# Residue replacements in a minibinder against a Paenibacillus periplasmic protein

The target was a periplasmic protein from Paenibacillus.

Target sequence: MRDKEMAGRGGYEPFYVMLNEYRIADLVITAHARSRYEDRSQGDGMTGKEAAFWLWQCLKQKRVKPHSPGEPEMYVVDNDLVMAARIVEMPGEADLYGNPLYKLIVVSFLGKMSENIDLRDLKSYFARQRSSRRVSLMQSGRKRR

Starting binder sequence: SSLSPAAIERFIEENGPDAAFYEEGEGEEEEAAPYFRFSSAKFSRLAFLFRSGRATERDLRQLQRAILDFLQ

Modelled complex:
């Protein structure tokens, strides 16, 4: 037993779900991510509360997995929906053994692999996005000027 | 239309792992964008305050709101 162990708050065990080695006790969805969820998924018309509840259930049900070893902030829901999320430690929050608790901050939804096969290889996806943006800027500049 | 203490205790016992405190807010500092939060940690703290007799009236309202939100 370690004396800082009860920093996990008053002798109760907080509920959390595991994502990799992280104990997730909070889920945050930015308004940007929620907007992208509506555009890039089947969540059209879904409130922020409904999206957060749905994703929390996915976490509990182990339906969220890392996308690939080379993409540490990319996750896949139901082997299909790709999202960008960050894991951030919750200051002063720990379990009864002093292990830290984290929040999962969903910053964007990129879309479904079933609808955009490019999302299956994110290195190639991001490379194409950079190239497409560069070409678009060149074409846009010529048309405007 | 408040929940009895026995109903609250039963809810915590039966649904604690599924329950969370939902909130909407505006981000603080550089993350000032609106956000939507499902906080298991906050629910767990509210439940602890209730069970230990330390919950304020505000804590009880927040706990009841979280329970009613879950039951919708």
């Amino acid at each position: 037993m370690r004396d800082k162990e009860m920093a996990g708050r008053g002798g109760y065990e907080p509920f959390y779900v595991m994502l990799n080695e992280y104990r997730i006790a909070d889920l945050v969805i930015t308004a940007h991510a929620r907007s992208r969820y509506e555009d890039r998924s089947q969540g059209d018309g879904m409130t922020g509360k409904e999206a957060a509840f749905w994703l929390w259930q996915c976490l509990k049900q182990k339906r969220v997995k890392p996308h690939s070893p080379g993409e540490p902030e990319m996750y896949v829901v139901d082997n299909d929906l790709v999202m960008a999320a960050r894991i951030v430690e919750m200051p002063g929050e720990a379990d009864l053994y002093g292990n830290p608790l984290y929040k999962l901050i969903v910053v964007s939804f990129l879309g479904k692999m079933s609808e955009n096969i490019d999302l299956r290889d994110l290195k190639s996806y991001f490379a194409r996005q950079r190239s497409s943006r560069r070409v678009s800027l060149m074409q846009s500049g010529r048309k405007r000027r | 239309s408040s929940l009895s203490p026995a109903a609250i205790e039963r809810f915590i016992e039966e649904n604690g792992p599924d329950a969370a405190f939902y909130e909407e807010g505006e981000g603080e500092e550089e993350e000032a964008a609106p956000y939507f939060r499902f906080s298991s940690a906050k629910f767990s703290r509210l439940a602890f305050l209730f069970r230990s007799g330390r919950a304020t009236e505000r804590d009880l309202r927040q706990l009841q709101r979280a329970i009613l939100d879950f039951l919708q």

All structures and binding effects described here were inferred by computation, and none was measured.

## Design 1: F36P, S40Y and S44W

In the starting binder, Phe36 paired its strand backbone with target Ile29 and touched Arg34 and Gly48. In the binder's second helix, Ser40 lay against target Ala25 and Trp56, and Ser44 against target Tyr12 and Pro14.

In the F36P, S40Y and S44W variant, predicted recognition of the target was poorer. No reliable complex emerged. Proline cannot donate a backbone hydrogen bond, and the large rings may have crowded the helix.

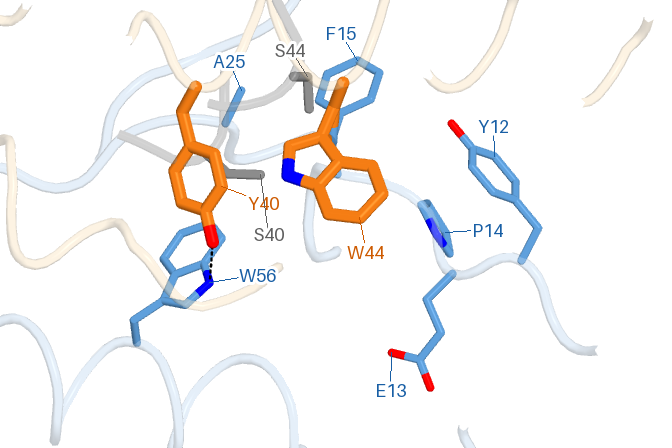
S40Y and S44W near target Tyr12, Pro14, Phe15, Ala25 and Trp56, with old side chains gray, new ones orange and target residues blue. Dashes in these pictures mark polar contacts in a single prediction; only those that persist from model to model count as bonds in the text.

## Design 2: G16A, D18P and F36I

In the binder's first helix, Gly16 grazed target Phe15 and Asp18 formed a salt bridge with target Lys60. Both were replaced, along with the strand-pairing Phe36.

When G16A, D18P and F36I were introduced, predicted affinity fell. The binder could not be placed with confidence, perhaps because proline removed the charge that had complemented target Lys60.

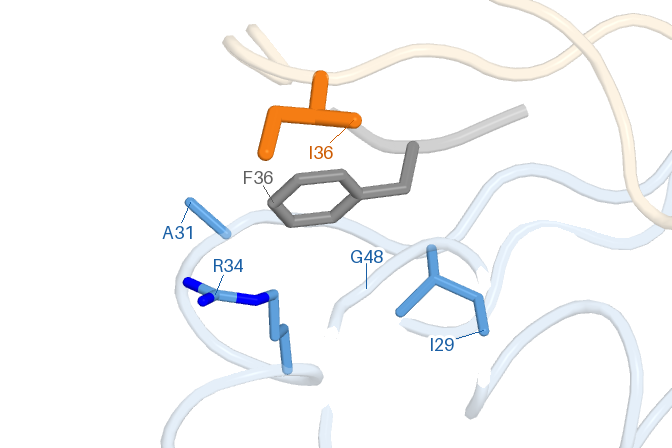
F36I beside target Ile29, Ala31, Arg34 and Gly48.

## Design 3: P17Y, Y22W, Y35I and F38Y

Binder Pro17 rested on target Phe15. On the binder's strands, Tyr22 met target Gly48 and Lys49, Tyr35 met target Val28, and Phe38 lay against target Ala52, Phe53 and Trp56.

This variant's modelled interaction lost strength against the working design, still the starting sequence. Its geometry was uncertain, although the hydroxyl added at position 38 may have suited that nonpolar patch poorly.

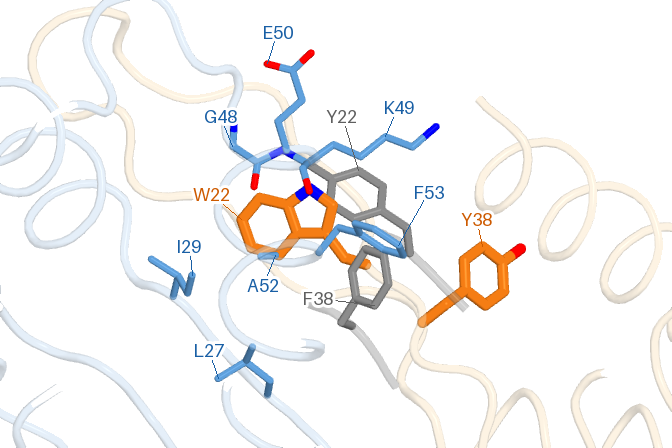
F38Y and Y22W, overlaid on the earlier design's pose, near target Leu27, Lys49, Ala52 and Phe53.

## Design 4: Y22Q, F36L and S44H

Binder Tyr22 and Ser44 hydrogen-bonded to the target backbone at Lys49 and Phe15, respectively, while binder Phe36 covered target Arg34 and Gly48.

Binding after these replacements was predicted to be reduced. No dependable structure was available to show why, but two aromatic rings had been removed and a small serine enlarged.

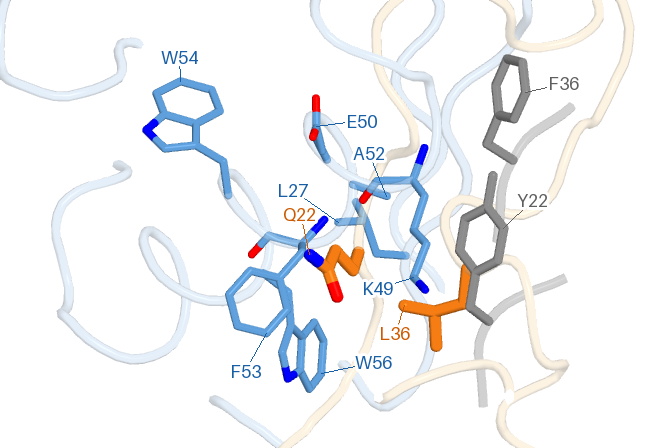
F36L and Y22Q, overlaid on the earlier design's pose, near target Leu27, Lys49, Ala52 and Phe53.

## Design 5: P17E, Y22I and F36Q

Three binder rings were replaced: Pro17, which touched target Phe15, and Tyr22 and Phe36, which both touched target Gly48.

In this variant, computed recognition was poorer, and the binding position was unresolved. Glutamate and glutamine may have been too polar for surfaces previously covered by hydrocarbon.

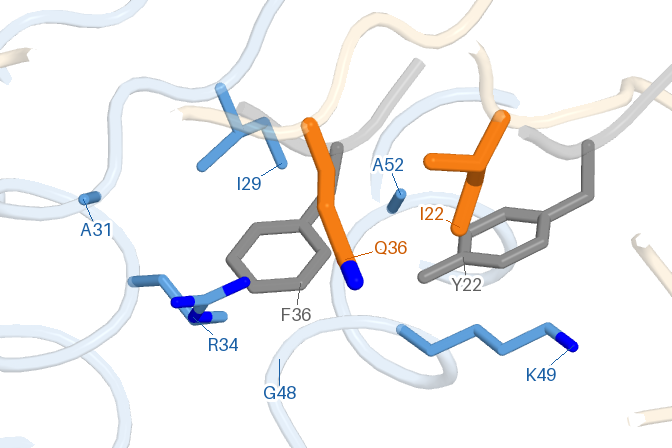
F36Q and Y22I near target Ile29, Arg34, Gly48 and Lys49.

## Design 6: P17F, S39Y, S40F and F48Q

Binder Ser39 hydrogen-bonded to target Asp26, and binder Phe48 leaned on target Gly10 and Tyr12. The other replaced residues, Pro17 and Ser40, both contacted target Phe15.

With all four replacements in place, expected affinity fell. No convincing arrangement was found, possibly because three new aromatic rings needed more room than the interface offered.

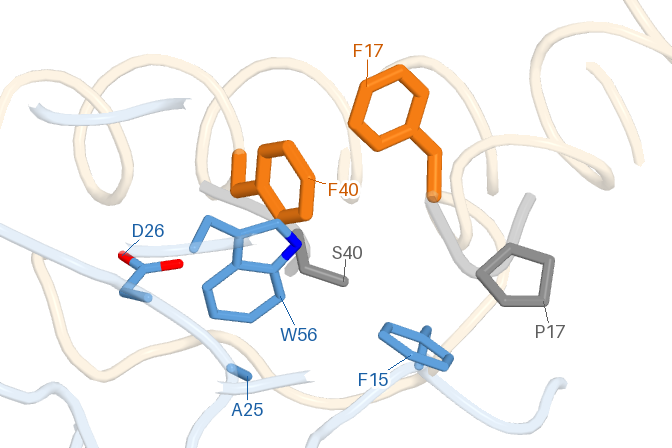
S40F and P17F, overlaid on the earlier design's pose, near target Phe15, Ala25, Asp26 and Trp56.

## Design 7: P17Y, F38I and S39Y

On the binder's second strand, Phe38 paired with the backbone of target Leu27, and Ser39 bonded to target Asp26. They were changed together with Pro17, the neighbor of target Phe15.

The variant's predicted interaction was weaker than that of the working design, and its contacts could not be assigned. Isoleucine may have covered the target helix less fully than phenylalanine, although either tyrosine could also have interfered.

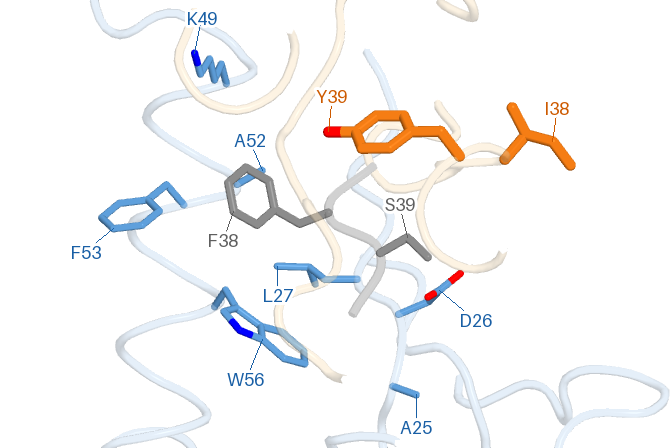
F38I and S39Y, overlaid on the earlier design's pose, near target Asp26, Leu27, Ala52, Phe53 and Trp56.

## Design 8: S39W, S40V and D69Y

Asp69, in the binder's third helix, formed a salt bridge with target Lys49. Binder Ser39 and Ser40 met target Asp26 and Ala25, respectively.

Computed binding after these replacements was reduced, with no trustworthy complex. Each exchanged a small polar side chain for a bulkier one, so both crowding and lost polar bonds were plausible causes.

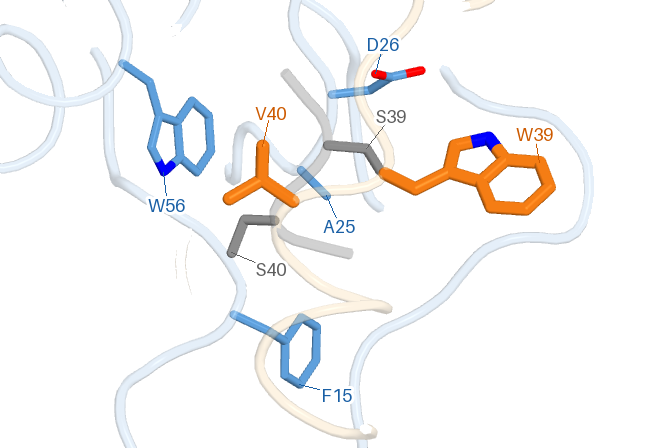
S40V and S39W near target Phe15, Ala25, Asp26 and Trp56.

## Design 9: N15H, F36L and S40A

Binder Asn15 had no steady target contact, whereas Phe36 touched target Arg34 and Gly48. Binder Ser40 lay against target Ala25 and Trp56 and hydrogen-bonded to the backbone of target Phe15.

In the N15H, F36L and S40A variant, predicted recognition was better, and it became the working design.

Binder Leu36 preserved the phenylalanine's contacts, and His15 made no lasting ones. Ala40 kept the backbone bond to target Ala25 and traded the hydrogen bond to target Phe15 for packing, suggesting that a methyl group suited this aromatic niche. Elsewhere, binder Tyr22, Pro34 and Phe48 each lost some packing. No replacement could be credited alone, and F36L had also appeared in the weaker design 4.

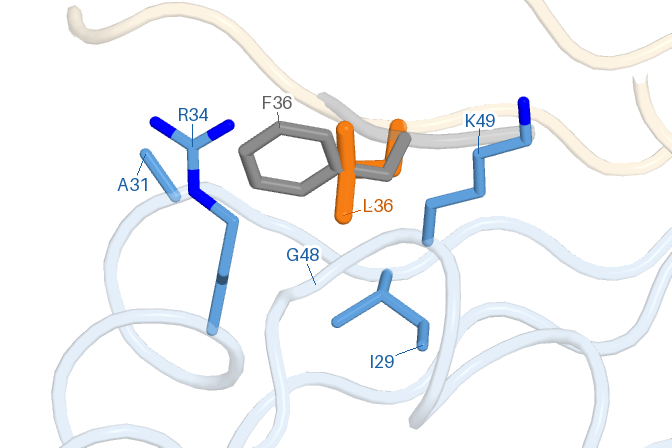
F36L beside target Ile29, Ala31, Arg34, Gly48 and Lys49.

## Design 10: G16M, E31A and R37V

Binder Gly16 brushed target Phe15, and Arg37 brushed target Leu27 and Val28. Glu31, in a binder loop, had no consistent partner.

When these replacements entered the working design, predicted affinity fell sharply, and no clear binding mode remained. The sparse original contacts did not explain so large a loss.

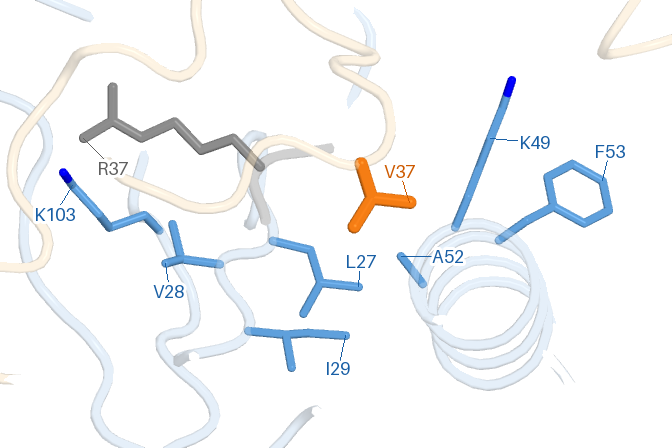
R37V, overlaid on the earlier design's pose, near target Leu27, Val28 and Lys103.

## Design 11: L36V, F38V and D69M

Binder Leu36 and Phe38 paired with the target strand, the phenylalanine ring reaching target Ala52, Phe53 and Trp56. Binder Asp69 held the salt bridge to target Lys49.

This variant's modelled interaction lost strength against the working design.

Both valines kept the backbone pairing, and Val36 added packing with target Ile29 and Ala52. However, binder Val38 and Phe70 no longer reached target Phe53, which binder Tyr22 and Met69 now touched. These new contacts apparently did not compensate for the missing ring and salt bridge.

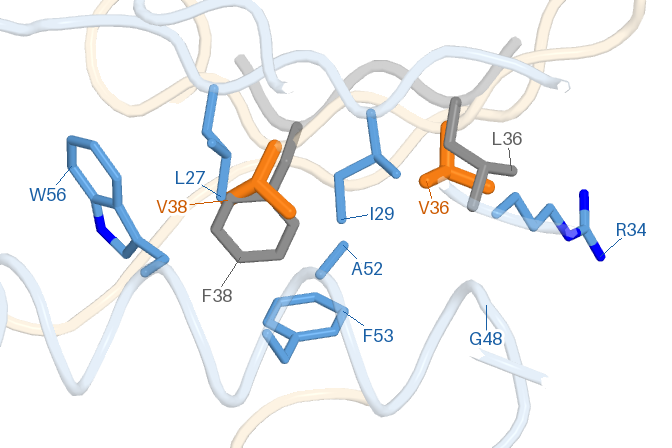
L36V and F38V near target Leu27, Ile29, Ala52, Phe53 and Trp56.

## Design 12: P17D, S39N, R45Y and D69N

Binder Arg45 and Asp69 formed salt bridges with target Glu93 and Lys49, respectively. Binder Pro17 touched target Phe15, and Ser39 bonded to target Asp26.

Binding after these replacements was predicted to be greatly reduced. The complex was poorly defined, perhaps because two charge pairs were removed while a charge was placed beside an aromatic ring.

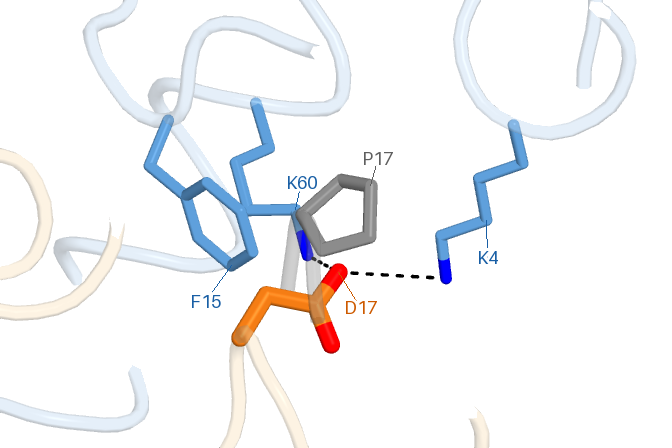
P17D near target Lys4, Phe15 and Lys60.

## Design 13: A20G, Y22F, A41L and D59E

Binder Tyr22 rested on target Lys49, while Ala41, in the second helix, offered only a backbone hydrogen bond to target Ala25. Binder Ala20 and Asp59 had no steady target contacts.

In this variant, predicted recognition was far better, and all four replacements were carried into the working design.

Binder Leu41 retained the backbone bond and reached target Pro14, Met90, Glu93 and Leu101. Binder Phe22 met target Ala52 and Phe53 as well as Lys49, whereas binder Gly20 and Glu59 remained without partners. Fuller coverage of two largely nonpolar patches probably outweighed some packing lost elsewhere, although no replacement was tested alone.

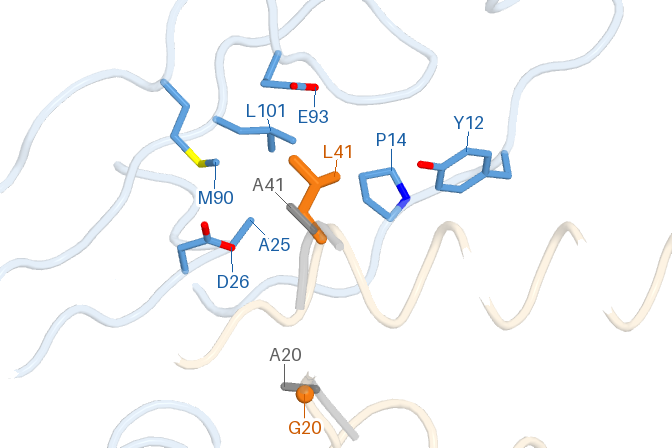
A41L and A20G, shown with target Pro14, Ala25, Met90, Glu93 and Leu101.

## Design 14: D18N, P34Q and S39Y

Binder Asp18 now engaged target Gln57 as well as Lys60. Pro34, in a binder loop, skimmed target Ala31, and Ser39 still bonded to target Asp26.

When these three were replaced, computed affinity dropped steeply, and the binder had no reliable placement. Asparagine preserved aspartate's shape without its charge, so losing the salt bridge may have mattered, as may the bulk of Tyr39.

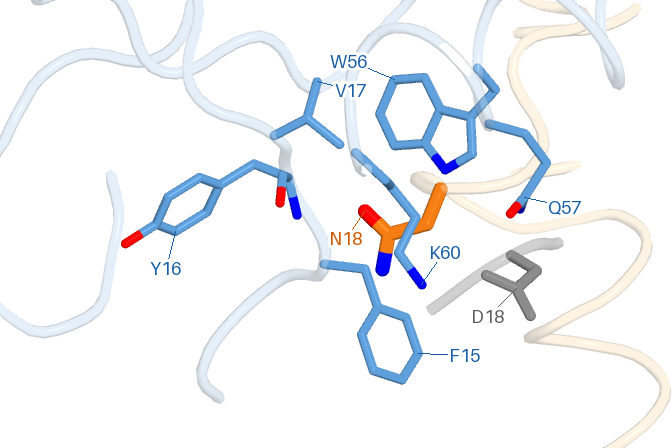
D18N, overlaid on the earlier design's pose, near target Trp56, Gln57 and Lys60.

## Design 15: P17I, D18G, A40L and L41R

Binder Pro17 and Ala40 both contacted target Phe15 and Trp56. Binder Asp18 paired with target Lys60, and Leu41 covered the patch around target Met90.

This variant's predicted interaction was much weaker than that of the working design, with no settled geometry. Leucine may have overfilled the alanine's niche, and arginine may have suited the mostly nonpolar patch poorly despite the nearby target Glu93.

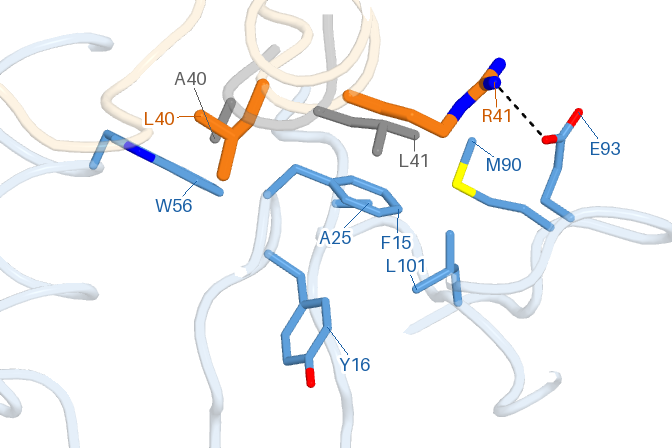
L41R and A40L near target Phe15, Trp56, Met90, Glu93 and Leu101.

## Design 16: D18G, F22T, R37M and S39A

Binder Asp18 and Ser39 made polar bonds to target Lys60 and Asp26, respectively. Binder Phe22 covered target Lys49, Ala52 and Phe53, while Arg37 lay on target Val28, near the similarly charged target Lys103.

Modelled binding after these replacements was greatly reduced, and no credible complex formed. Any relief of charge repulsion was presumably outweighed by the lost ring and polar bonds.

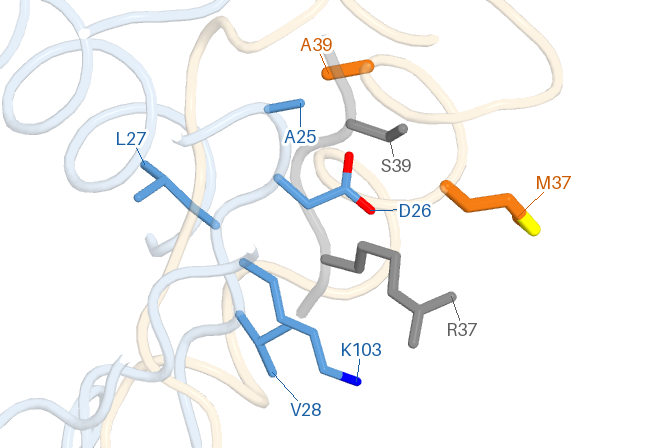
R37M and S39A, overlaid on the earlier design's pose, near target Asp26, Val28 and Lys103.

## Design 17: F22Y, L36Y and D69A

Binder Phe22, Leu36 and Asp69 all touched target Lys49, with the aspartate supplying a salt bridge.

In the F22Y, L36Y and D69A variant, predicted recognition was poorer.

Binder Tyr22 hydrogen-bonded to the backbone of target Lys49, and Tyr36 spread across target Ile29, Ala31, Arg34 and Gly48. However, Ala69 scarcely reached the target, and binder Pro17 and Asp18 lost their hydrogen bonds to target Trp56 and Gln57. Broader aromatic contact apparently did not repay the loss of these bonds and the salt bridge.

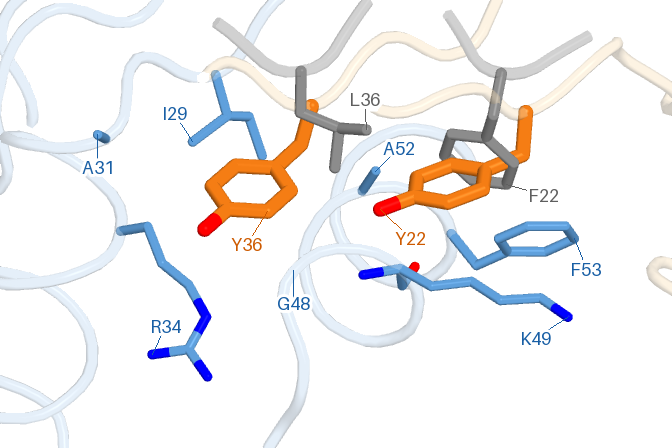
L36Y and F22Y near target Ile29, Ala31, Arg34, Gly48, Lys49 and Phe53.

## Design 18: F22V, Y35V, S44V and R45M

Binder Phe22 lay against the target helix around Ala52, and Tyr35 against target Val28 and Thr30. Binder Ser44 and Arg45 both touched target Tyr12.

With these replacements, expected affinity fell markedly, and the contacts were unresolved. Valine may have been too short to stand in for either ring, and it lacked the serine's hydroxyl.

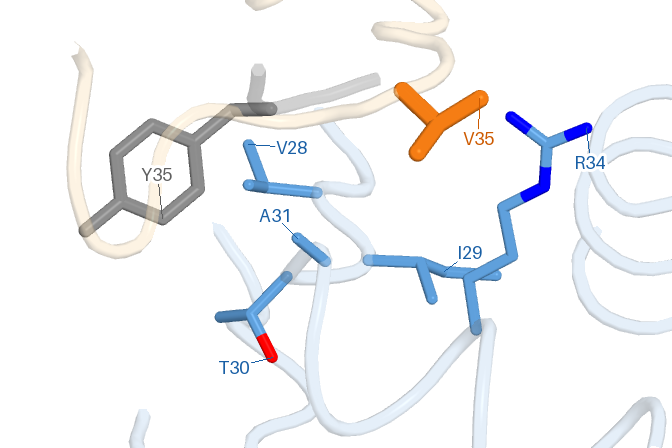
Y35V near target Val28, Ile29 and Thr30.

## The final design

Design 13 was the best overall and was predicted to bind far better than the starting binder. It carried N15H, A20G, Y22F, F36L, S40A, A41L and D59E.

Final sequence: SSLSPAAIERFIEEHGPDAGFFEEGEGEEEEAAPYLRFSALKFSRLAFLFRSGRATERELRQLQRAILDFLQ

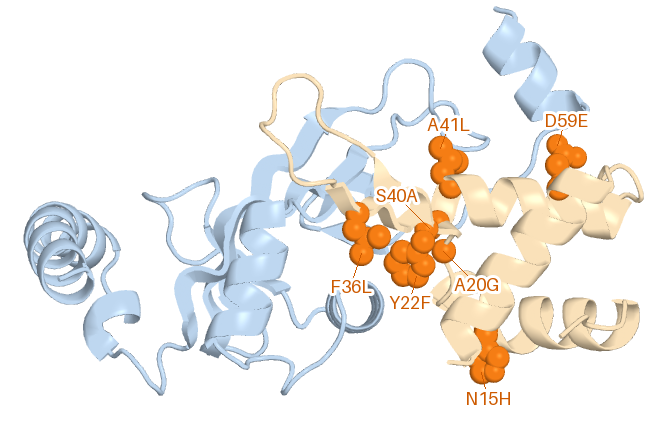
The whole final complex, with the target pale blue, the binder pale orange and side chains that differ from the start as orange spheres.

## What the target wanted from a binder

Because replacements always came in groups, preferences at single positions remained inferences. The predictions favored a binder anchored by backbone hydrogen bonds from positions 36 and 38 to target Ile29 and Leu27, and from positions 40 and 41 to target Ala25.

Around this anchor they favored nonpolar side chains of fitting size: phenylalanines at 22 and 38 against target Ala52 and Phe53, leucine at 36 beside target Gly48, and leucine at 41 against target Pro14, Met90 and Leu101. Target Phe15 and Trp56 were best served by proline at 17 and a small alanine at 40. The favored polar contacts joined binder Asp18 and Asp69 to target Lys60 and Lys49, and binder Ser39 and Ser44 to target Asp26 and the Phe15 backbone.

The predictions disfavored designs that enlarged binder positions 39, 40 or 44, removed the rings at 17, 22, 35 or 38, or neutralized either aspartate, even when new contacts formed elsewhere.